Scientist: The target is the mannitol/fructose-specific phosphotransferase system IIA component (Ntr-type) from Verrucomicrobiaceae.

Target sequence: MLIGALCPSLPVALDLDAGSEEAVIRQVAGMLAEHPGVKDPARFVEAVLARQKVQPPLLGGGVALPHARCGAVTQIVAAAARVPEPVDFHGVPVQLVFLFGVPPHAVTEYLEMTAELARRLRDPRRRQALLEAEDPETFRCELGLS

Starting minibinder: SKEEAKRRFMALAEREAKKLGRELTEFERQQILELFEAKLEYRAADPELRKISKQDYIKQLTDKMIAIVNN

Predicted structure:
Amino acid sequence: MLIGALCPSLPVALDLDAGSEEAVIRQVAGMLAEHPGVKDPARFVEAVLARQKVQPPLLGGGVALPHARCGAVTQIVAAAARVPEPVDFHGVPVQLVFLFGVPPHAVTEYLEMTAELARRLRDPRRRQALLEAEDPETFRCELGLS
Amino acid sequence: SKEEAKRRFMALAEREAKKLGRELTEFERQQILELFEAKLEYRAADPELRKISKQDYIKQLTDKMIAIVNN
Repeated sequence: MLIGALCPSLPVALDLDAGSEEAVIRQVAGMLAEHPGVKDPARFVEAVLARQKVQPPLLGGGVALPHARCGAVTQIVAAAARVPEPVDFHGVPVQLVFLFGVPPHAVTEYLEMTAELARRLRDPRRRQALLEAEDPETFRCELGLS
Repeated sequence: SKEEAKRRFMALAEREAKKLGRELTEFERQQILELFEAKLEYRAADPELRKISKQDYIKQLTDKMIAIVNN
């Protein structure tokens, strides 16, 4: 998958302990704070939160794709999380989160990657397998990364 | 206006999708608008891209995005 090529060793947090959209985003973006492509982690987090207020990207089926296009990152970065209980994202219950940082020059690659992800997650059995994954390696495997 | 340009771009994208026998999802519409905004910013800042008419540039973007979402 393109996400595996662009974001090798995708960080995954299962059973994220967060009760709000903001808390989820801060924790998931925080997993990327030490990534070499994240030059300004605080600016990156605030950009993702600001983007959610405009038009939150929701895939359906309890899947959210929070992201920011900003100069705080120098390459596409991604992290994934599952929350044990659904969290409200603008009136929609979410349990699966794929968070992205997108440098200004890589928007086409980002859209190609998220279109591929959306096609894979269209299958409710795959979404259920992600919800049931016992460890991050199994989660990545069900996503098609290894 | 920027909002008018977005509506025209979406209308073009929806027309191209119908030619391929499908309708765009809400997620796909959102992603297409993200591409539109990002690419227009790049065109405005690049003298070589500004040599391409805005209409032709928008058409190229629409074709690219439809190919991406239909892949």

Every structure and binding outcome here is a computed prediction, not a measurement.

What happens with E37K and Y42F together in the binder's second helix?

Colleague: Predicted affinity holds level, so the starting design stays the reference. E37 only grazes target R69, and K37 finds no lasting partner. F42 still rests against target P104 and H105 but loses tyrosine's hydrogen bonds to their backbone, which suggests those bonds are dispensable.

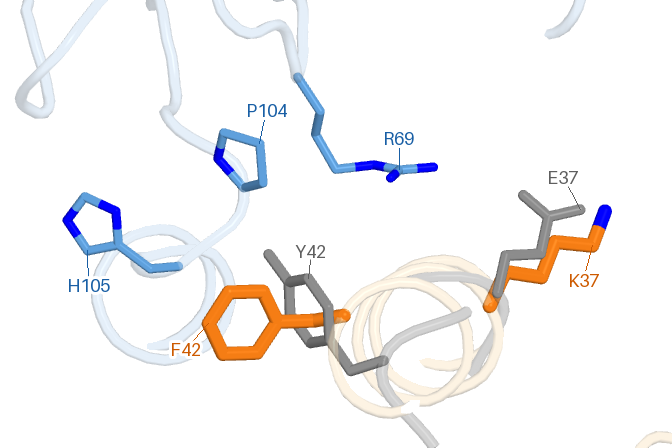
E37K and Y42F near target R69, P104 and H105, with old side chains gray, new ones orange and target residues blue. Here and below, any dashes link polar atoms that lie close in one sampled model; only those that persist from model to model count as bonds in the text.

Scientist: What about L35I, in the same helix?

Colleague: It underperforms in silico. L35 lies against target L111, and the variant has no reliable placement to compare. Isoleucine is just as hydrophobic but branches nearer the backbone, so shape may matter here.

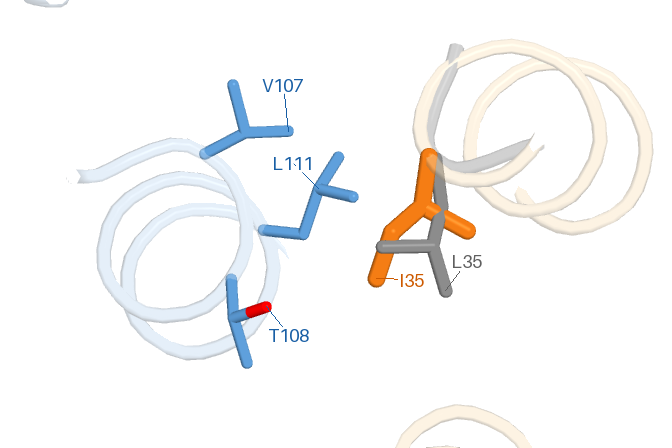
L35I beside target V107, T108 and L111.

Scientist: And F27I, earlier in that helix?

Colleague: Predicted affinity falls. F27 sits on a hydrophobic patch formed by target L59, L65 and A118. The variant's binding mode is uncertain, but isoleucine probably cannot cover the patch as the ring does.

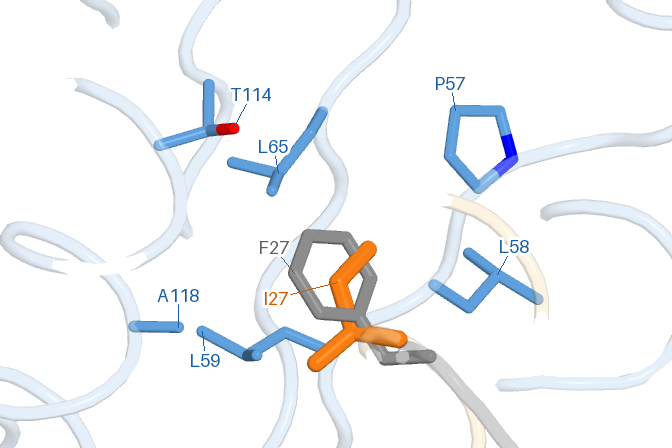
F27I near target L59, L65 and A118.

Scientist: How does A38E fare?

Colleague: It is less likely to bind, by the model, and has no clear docking. A38 sits against target R69 and V107. Glutamate could in principle pair with the arginine, but there may be too little room.

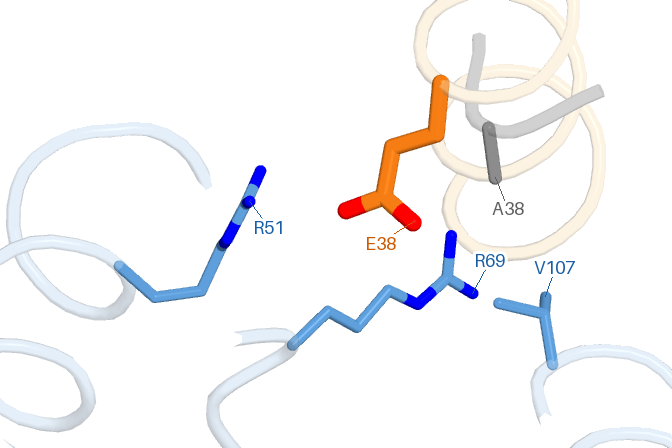
A38E beside target R51, R69 and V107.

Scientist: What if F27Y is combined with L35E?

Colleague: The pair is predicted to weaken binding and leaves the complex poorly defined. It adds a hydroxyl where F27 meets the hydrophobic patch and a charge where L35 meets target L111. Burying either could be costly, but their effects cannot be separated.

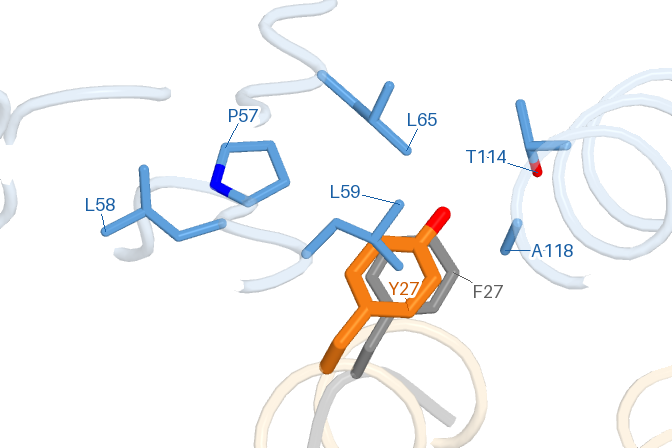
F27Y near target L59, L65 and A118.

Scientist: And R29K with Q30S, also in helix 2?

Colleague: Predicted affinity rises, and this variant becomes the reference. Neither R29 nor K29 holds a target contact. Q30 lies against target Q55, whereas the smaller S30 just brushes target P57. The contacts don't explain the gain, and neither mutation can take sole credit.

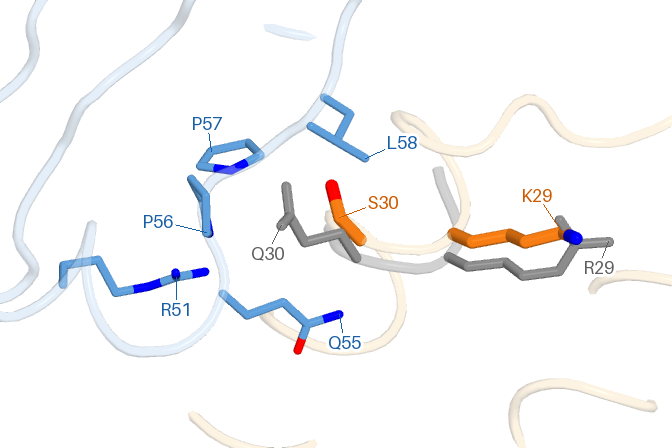
R29K and Q30S near target R51, Q55 and P57.

Scientist: On that background, what does E34D do in the middle of the helix?

Colleague: It outperforms the reference in silico and is kept. E34 forms salt bridges with target R51 and R69 and a hydrogen bond to target H67. D34 retains R51 and H67 but lets go of R69. Binder E26 and K29 now reach target Q55, and the backbone of binder S30 bonds to target R51, although binder Q31 loses its bond to target T114. The shorter acid may let the helix settle closer.

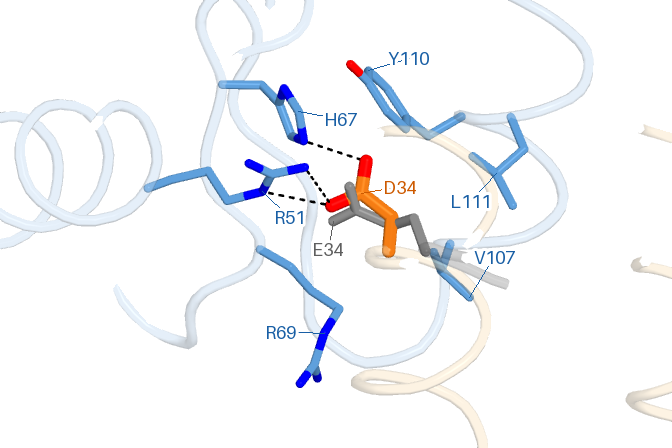
E34D among target R51, H67 and R69.

Scientist: How about Q31Y?

Colleague: Predicted affinity drops. Both side chains touch target L111, but only glutamine hydrogen-bonds to its backbone. The ring apparently doesn't make up for that polar anchor.

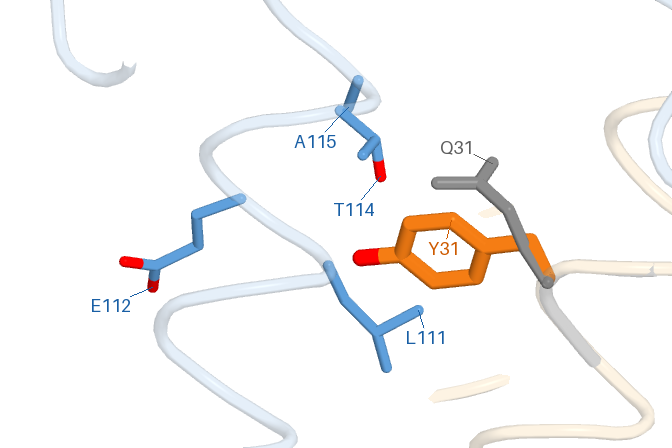
Q31Y beside target L111, T114 and A115.

Scientist: What comes of L40M, further along helix 2?

Colleague: It is predicted to strengthen binding and joins the reference. Neither leucine nor methionine engages the target steadily, though binder Q31 regains its hydrogen bond to target T114. The effect is presumably indirect, perhaps through the binder's own packing.

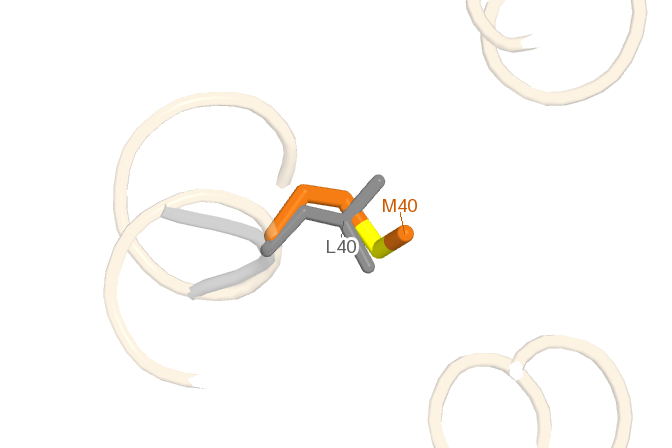
L40M, with no target residue near enough to draw.

Scientist: And A38G?

Colleague: By the model, this variant is more likely to bind, so it carries forward. Glycine only skims target R69 and V107, where alanine presses against them, and binder D34 and E37 both gain salt bridges to R69. Removing the methyl may give that arginine room to reach the acids, which also fits the A38E result.

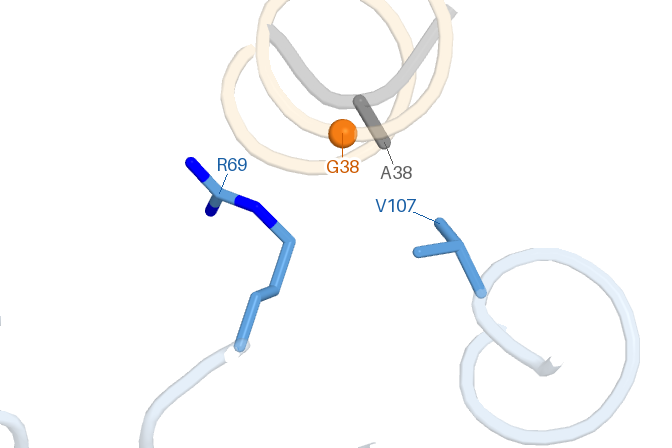
A38G beside target R69 and V107.

Scientist: What does E26S do, early in the helix?

Colleague: Predicted affinity is essentially unchanged, and E26 stays. Its hydrogen bond to target Q55 gives way to serine's bonds with the backbone of target P56 and L58, plausibly an even trade. Binder N71 also loses a hydrogen bond to target R119.

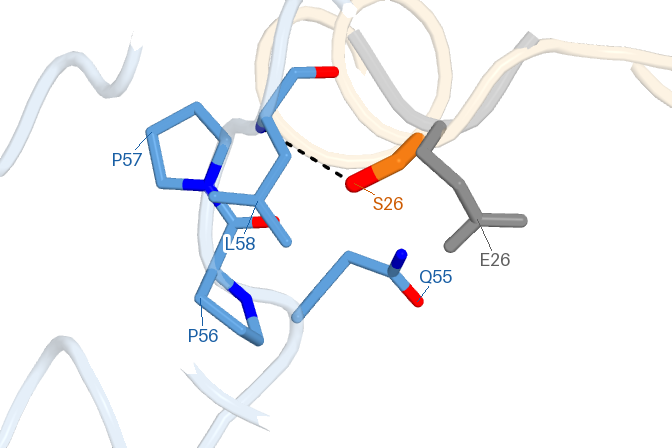
E26S near target Q55, P56 and L58.

Scientist: What about D34H?

Colleague: Predicted affinity falls sharply, and no dependable complex emerges. D34 pairs with target R51 and R69 and bonds to target H67. Histidine is bulkier and mostly neutral, so it probably cannot satisfy this positively charged site.

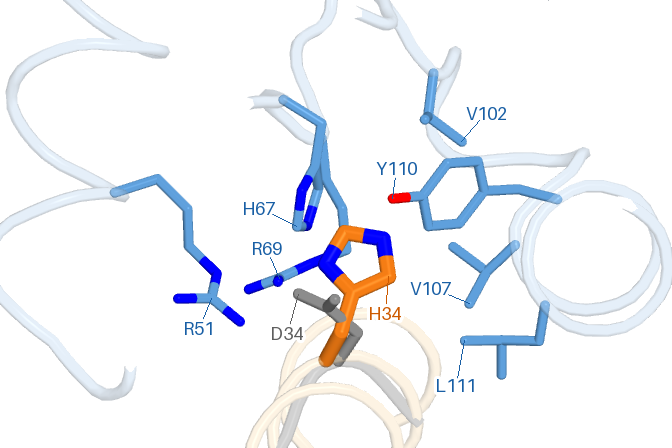
D34H laid onto the earlier design's pose, near target R51, H67 and R69.

Scientist: And D34E, restoring the starting residue?

Colleague: That underperforms the reference in silico. Glutamate keeps the salt bridges and the hydrogen bond, but its packing shifts from target H67 to target Y110 and L111, and binder N71 releases target R119. With charge unchanged, length seems to be the issue.

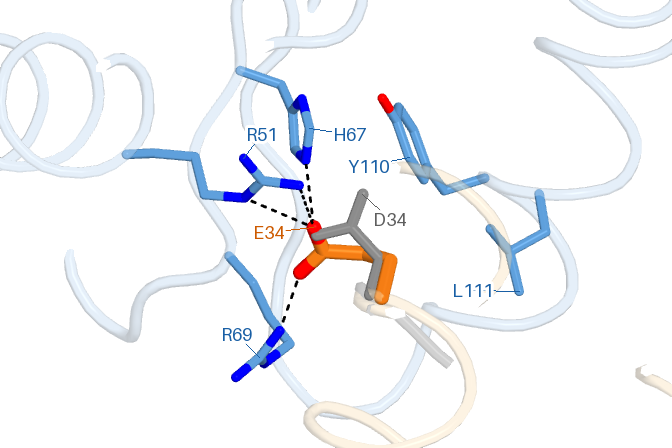
D34E among target R51, H67, R69, Y110 and L111.

Scientist: How does R7K fare, in the binder's first helix?

Colleague: It ties in silico and isn't adopted. Both residues are positive, and neither makes a sustained contact with the target.

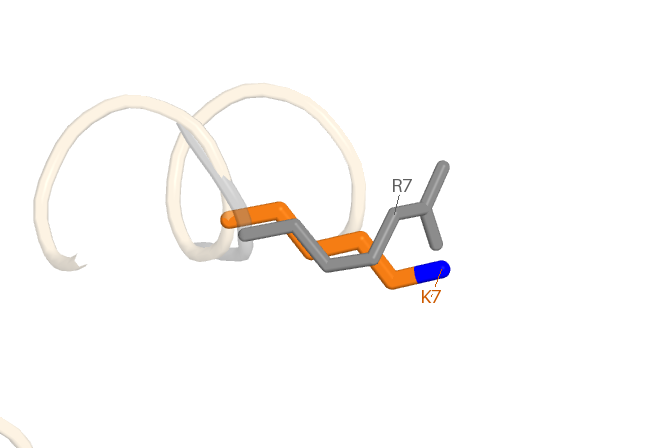
R7K, with no target residue close enough to show.

Scientist: What happens with L35R?

Colleague: The mutation is predicted to weaken binding. Arginine still lies against target L111, but it brings a charge to a hydrophobic contact, a likely cost. Binder N71 loses target R119 too, though that happens without apparent penalty in E26S.

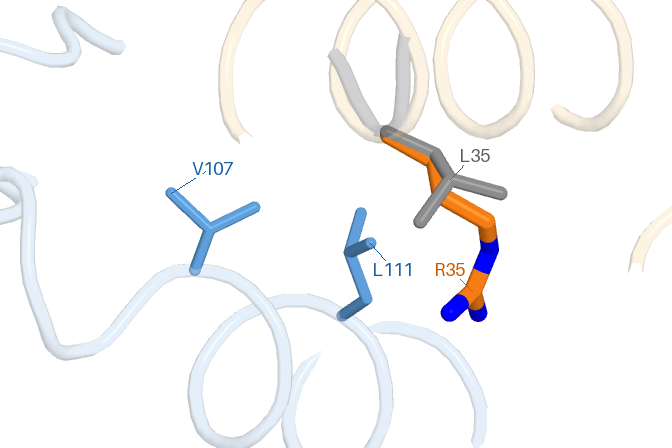
L35R beside target V107 and L111.

Scientist: And K2L with Q55K, in the binder's first and fourth helices?

Colleague: Predicted affinity hardly moves, so the reference stands. Neither position holds on to the target before or after. The bond from binder N71 to target R119 again disappears, suggesting it matters little.

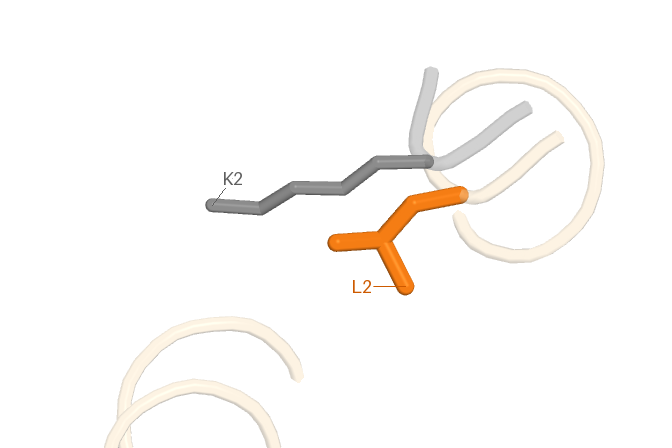
K2L, with no target residue within drawing range.

Scientist: Which design comes out best overall?

Colleague: The one carrying R29K, Q30S, E34D, A38G and L40M. It far outperforms the start in silico, and its interface is predicted with confidence.

Final sequence: SKEEAKRRFMALAEREAKKLGRELTEFEKSQILDLFEGKMEYRAADPELRKISKQDYIKQLTDKMIAIVNN

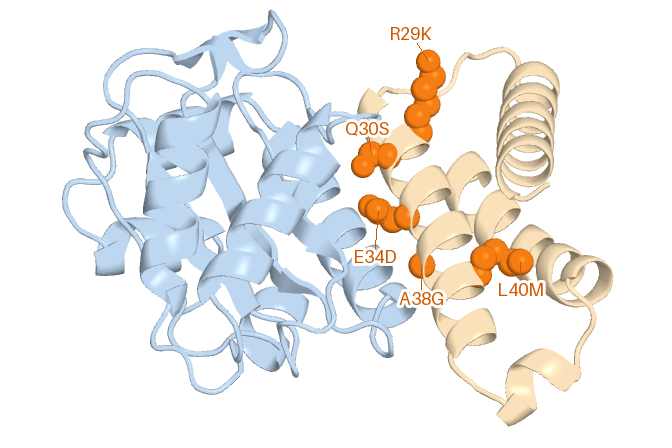
The final complex, with the target pale blue, the binder pale orange and side chains that differ from the start as orange spheres.

Scientist: So what does this target want from a binder?

Colleague: The predictions favor an interface carried by helix 2, with acids facing the target's arginines. Binder position 34 does best as a short aspartate among target R51, H67 and R69. Binder E37 and E41 also pair with R69, and glycine at 38 seems to leave it room.

On the hydrophobic side, they favor binder F27 against target L59, L65 and A118, and binder L35 against target L111. Binder Q31 adds hydrogen bonds to target T114 and the L111 backbone. M40 and the K29 and S30 pair help for less clear reasons, while positions 26 and 42 appear to tolerate some change.

They argue against histidine or the longer glutamate at 34, glutamate at 38, tyrosine at 31, isoleucine at 27, and either isoleucine or a charged residue at 35.